# Varying a minibinder against a GyrI-like domain protein

The target was a GyrI-like small molecule binding domain-containing protein.

Target sequence: MDREKCCPRLDKGEWDKKEFVWEEKPFYRTKYRSAFYIPLNLGGVVKKAMDEISGRDLIPEQVMMLSKEESMFSSTLLVSIKEDAGADDLPREKLSGKYLAMLFEGSYKETGKWVKEIENYLEEKGKRADELLFWYVTCPKCIKRYGGAQTVIFAKTG

Starting binder, 63 residues: PPPSHQLTMDQKVRMPIEYTERMLREGKRDAAKSYLDETVEGYTNFYGEEVRDLFADIRKRFQ

All structures and effects on binding described here were computed predictions, not measurements.

## The binder helices and the target's F36 loop

The first variant, S4N+T39S+Y47R, ranked far lower than the starting design, which remained the parent. Binder S4 had hydrogen-bonded to target E69, T39 had grazed target A35, and Y47 had rested against target I38, Y108 and K109. The variant had no reliable pose. Putting arginine near a lysine may have been unfavorable, but no replacement was tested separately.

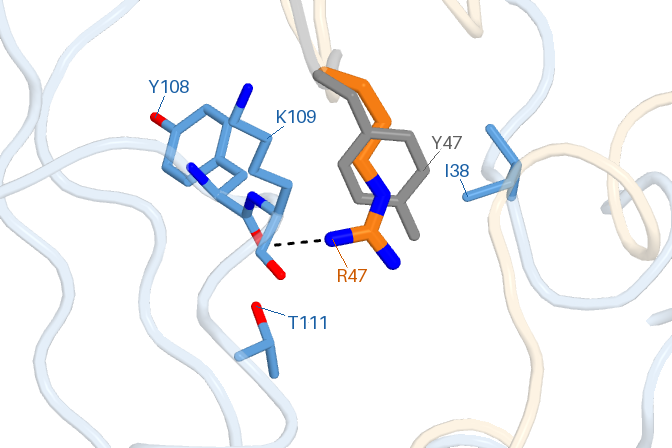
Y47R beside target I38, Y108 and K109, with the old side chain gray, the new one orange and the target's residues blue. These views use one predicted model apiece and draw its polar contacts as dashes; a bond that most other predictions lack is treated as absent in the text.

E18R was predicted to be strongly deleterious. Binder E18, in helix 1, had made no lasting contact with the target, yet reversing its charge left the binding arrangement uncertain. The contacts did not explain this.

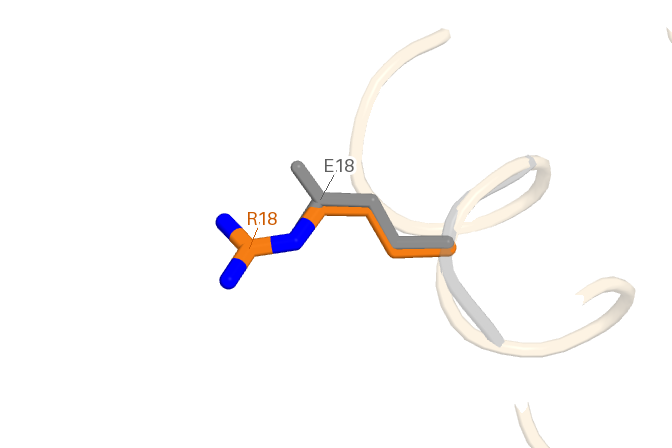
E18R overlaid on the parent's pose, with no target residue close enough to draw.

L7A+Y43Q+N45Q scored far below the parent. Binder L7 had leaned on target Y37, while Y43 had touched target I38 and hydrogen-bonded to the F36 backbone. N45 had only brushed target P140. No dependable pose emerged, perhaps because two sizable nonpolar surfaces were removed together.

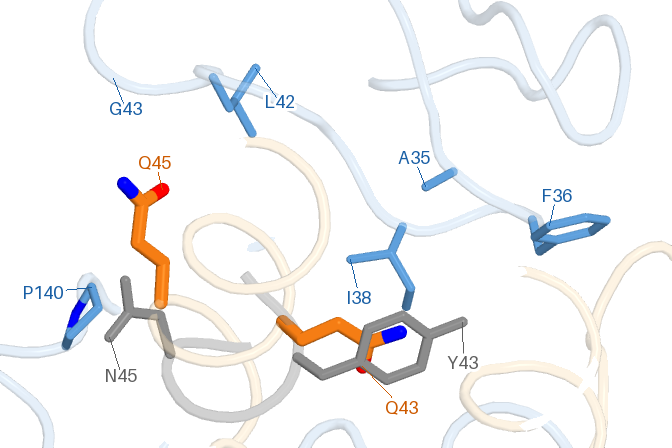
Y43Q and N45Q with target F36, I38 and P140.

Y43F was predicted to be neutral and was not kept. Removing the hydroxyl ended the hydrogen bond to the target's F36 backbone, but the ring still met target I38. Elsewhere, binder Y35 gained target A35, and binder F46 lost I38. The hydrogen bond therefore appeared dispensable.

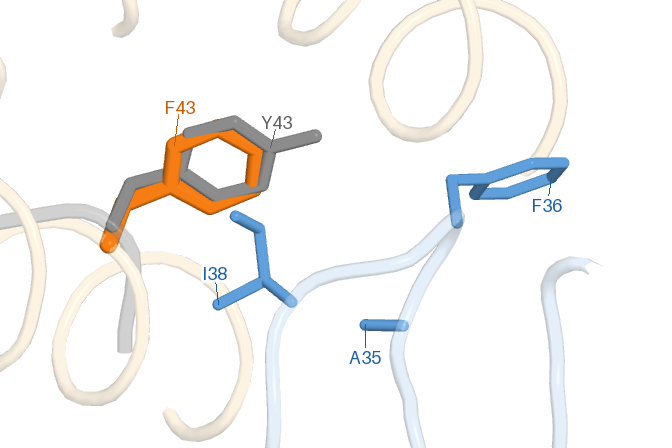
Y43F near target A35, F36 and I38.

F46Y ranked lower than the parent. Binder F46, in helix 2, had nestled among target I38, P39, Y108 and Y136, whereas the tyrosine variant could not be placed with confidence. This largely nonpolar site probably lacked either the room or a hydrogen-bond partner for a hydroxyl.

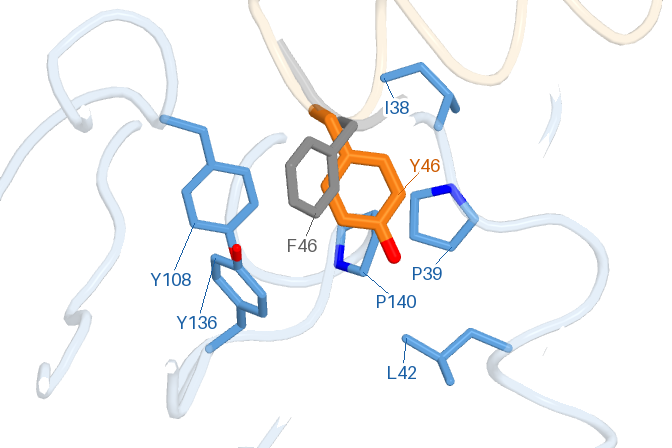
F46Y among target I38, P39, Y108 and Y136.

M15L+Y43L+F46I was expected to hurt badly, and its pose was unresolved. Binder M15 had lain against target F36 and Y37, and the two rings had shared target I38. All three positions stayed hydrophobic, suggesting that shape mattered too.

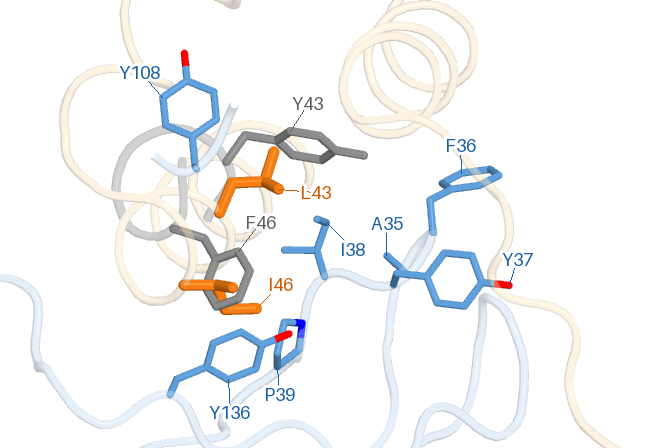
F46I and Y43L with target F36, I38, Y108 and Y136.

Y19I+E38Y+Y43A scored far above the parent and replaced it. Binder positions 19, 38 and 43 kept their contacts with target F36, L40 and I38, respectively. The hydrogen bond from position 43 vanished, binder Y35 left target F36, and binder F46 left target I38. Less bulk may have let the target loop settle more comfortably, though this variant could not apportion the credit.

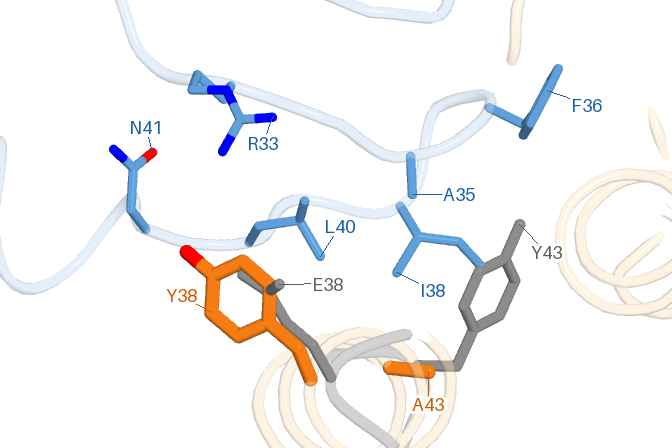
Y43A and E38Y near target F36, I38 and L40.

## Helix 2 and the target's charged residues

Y38E was predicted to be beneficial and was carried forward. Like the tyrosine, the restored glutamate lay against target L40, but it also formed a salt bridge with target R33, which likely explained the gain. The new parent differed from the start only by Y19I+Y43A.

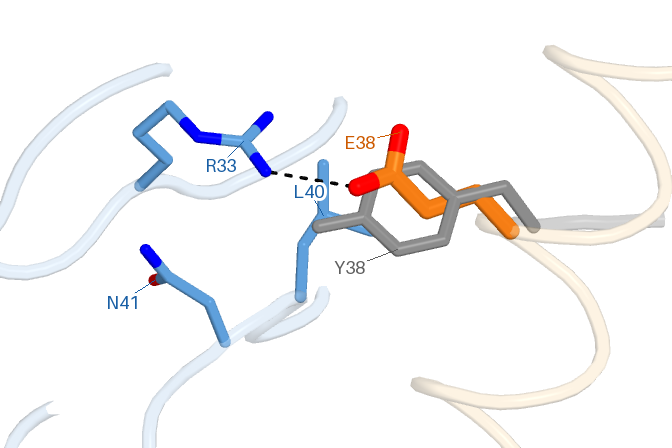
Y38E beside target R33 and L40.

A43L+Y47W+E50R ranked much lower, with no trustworthy pose. Binder A43 had lightly touched target I38 and P39, Y47 had contacted target Y108 and K109, and E50 had paired with the charge of K109. Added bulk or repulsion between arginine and lysine could each have contributed.

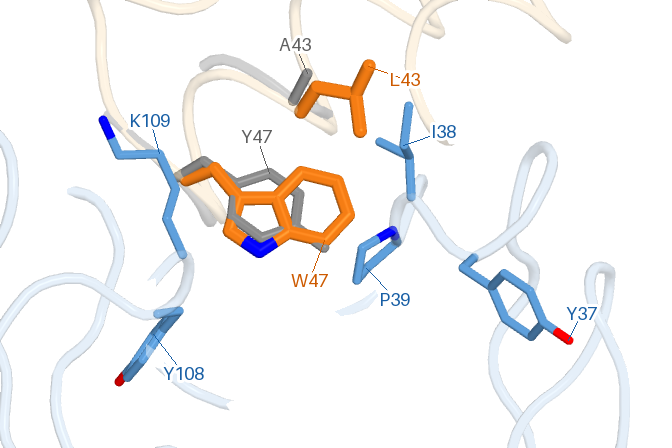
Y47W and A43L overlaid on the parent's pose, near target I38, Y108 and K109.

## The N-terminal loop and helix 2

P1Y+H5F+V13F was predicted to be highly deleterious. Binder Y1 reached target M72, F5 added target L132 to the histidine's contacts with T111 and V115, and F13 pressed on target I38, which valine had merely skimmed. Binder F46 lost a contact with target L42. The extra aromatic packing gave no clear account of so large a drop.

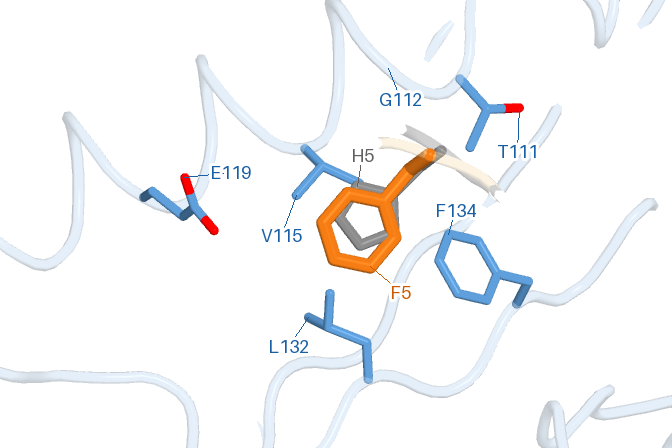
H5F near target T111, V115 and L132.

P2A+E38D+E50F scored well below the parent. Binder A2 preserved the backbone hydrogen bond to target Y37. However, the shorter D38 lost the salt bridge to target R33 and scarcely reached L40, while F50 touched target K109 without pairing with its charge. Losing both salt bridges was a plausible cause.

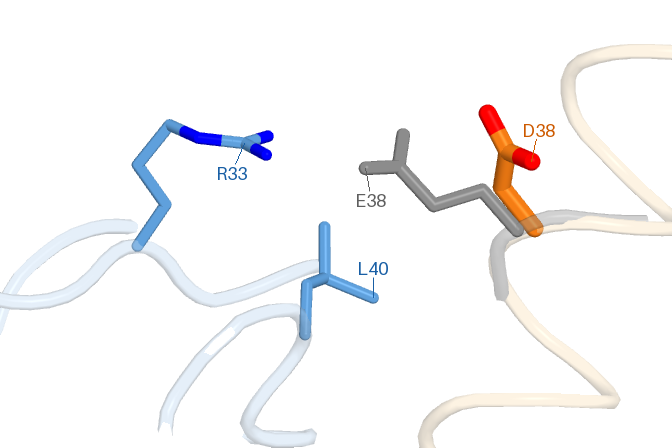
E38D with target R33 and L40.

S4D+F46E+E50D was expected to hurt severely and yielded no credible pose. It put an acid where binder S4 had bonded to the acidic target E69, and shortened the partner of target K109. It also put a charge where binder F46 had met target P39, L42, Y108 and Y136, probably a costly place to bury one.

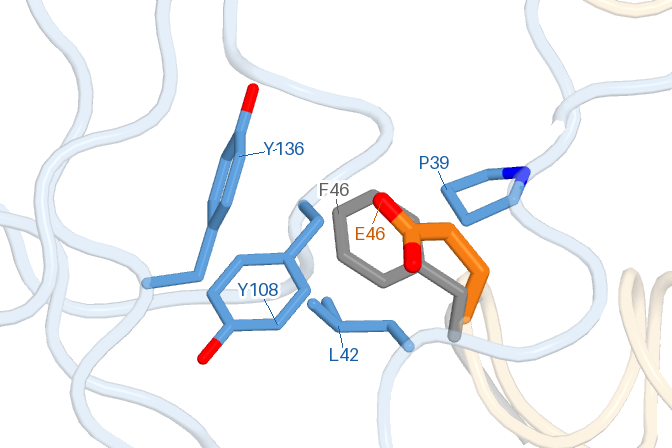
F46E overlaid on the parent's pose, among target P39, L42, Y108 and Y136.

L7Y+K12I+N45W also ranked far lower. Binder Y7 retained target Y37, I12 made firmer contact with target I38 than lysine had, and W45 spread from target P140 onto L42 and G43. The broader contact left the decline unexplained.

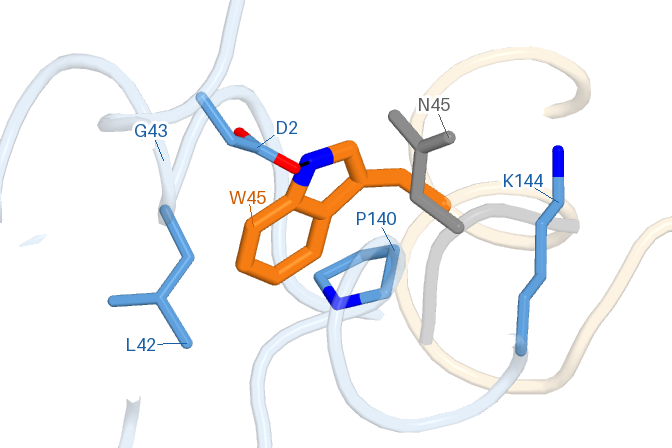
N45W near target L42, G43 and P140.

## Around target F36 and Y37

A43Y was predicted to be strongly deleterious. Alanine had sat lightly against target I38 and P39, and restoring tyrosine left no convincing pose. The starting design had accommodated this ring, so the preference for a small residue may have depended on context, here I19 in the binder.

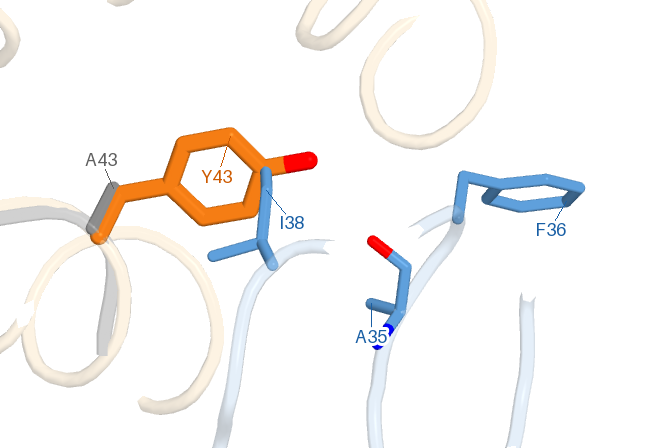
A43Y overlaid on the parent's pose, beside target A35, F36 and I38.

I17V scored about level with the parent, which was retained. Neither side chain at this helix 1 position contacted the target consistently, so losing one methyl group apparently mattered little.

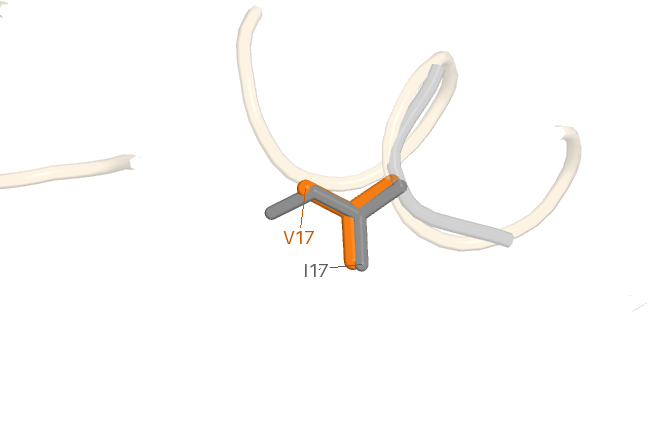
I17V, with no target residue near enough to show.

P16A+I19H+E41Q was expected to help and became the parent. Binder H19 stayed against target F36, A16 touched it less than proline had, and position 41 still had no steady partner. Binder K12 gained packing with target Y37 and I38, and Y35 with target A35. Meanwhile, binder S4 lost its backbone hydrogen bond to target E69, H5 left target T111, and F46 left target L42. The gain may have reflected a resettling around the target loop, with no single replacement identifiable as its source.

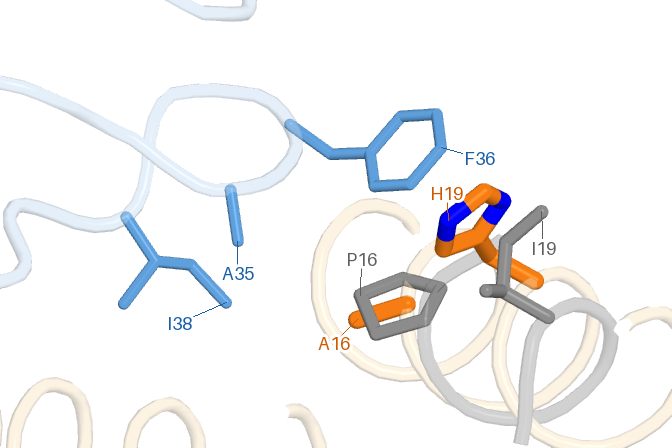
P16A and I19H near target A35, F36 and I38.

S4A+H5T+H19Y ranked below the parent. Binder A4 still touched target Y37 but lacked the hydroxyl with which serine had bonded to target E69. T5 kept target V115, Y19 kept target F36, and binder A16 moved into firmer contact with F36. The missing hydrogen bond was one possible cause.

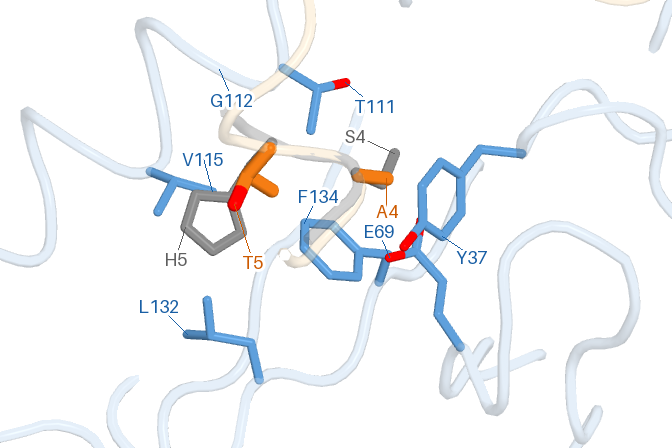
H5T and S4A with target Y37, E69 and V115.

A16K scored far below the parent. The small alanine had just reached target F36, and with lysine the pose became uncertain. Since proline and alanine had both been tolerated, a long, charged side chain probably fitted poorly beside this nonpolar ring.

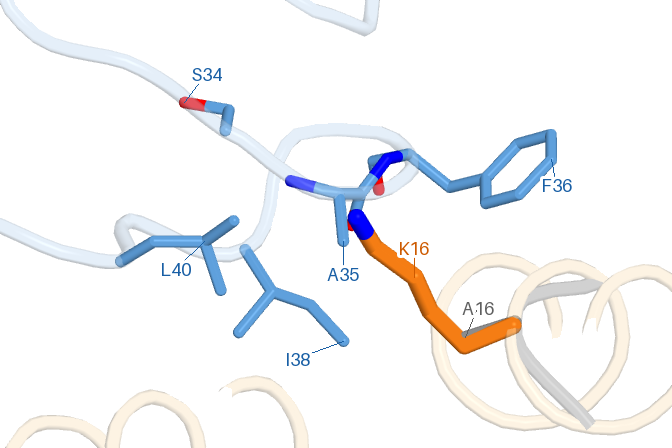
A16K overlaid on the parent's pose, near target F36, I38 and L40.

## The whole interface

The best design was the P16A+I19H+E41Q variant, which differed from the start by P16A+Y19H+E41Q+Y43A. It ranked far higher than the starting binder, and its interface was predicted with confidence.

Final sequence: PPPSHQLTMDQKVRMAIEHTERMLREGKRDAAKSYLDETVQGATNFYGEEVRDLFADIRKRFQ

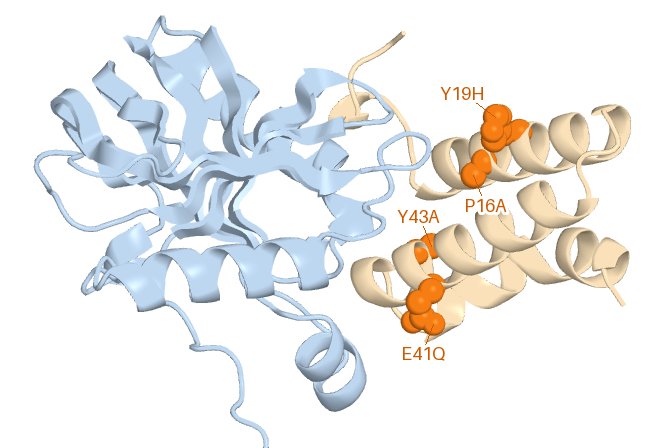
The final complex, with the target pale blue, the binder pale orange and side chains that differ from the start as orange spheres.

The predictions favored a binder that wrapped the target's loop from A35 to L40 without crowding it. Binder M15 and H19 met target F36, while L7 and K12 met target Y37. Small side chains suited the binder at position 43 (alanine) and position 16 (alanine or proline). Phenylalanine was preferred at binder position 46, against target P39, Y108 and Y136. Y47 covered target I38, Y108 and K109, although it was never varied alone.

Among polar contacts, the predictions favored glutamate at binder position 38, long enough to reach target R33, and more tentatively serine at position 4 for target E69. Every variant that changed binder E50 ranked lower, but each carried other replacements, and its salt bridge was absent from the final interface.

The clearest binder replacements to avoid were tyrosine at 46, lysine at 16, arginine at 18, and a return to tyrosine at 43. Combinations that added large aromatics at the interface edges also scored poorly, even when they touched more of the target.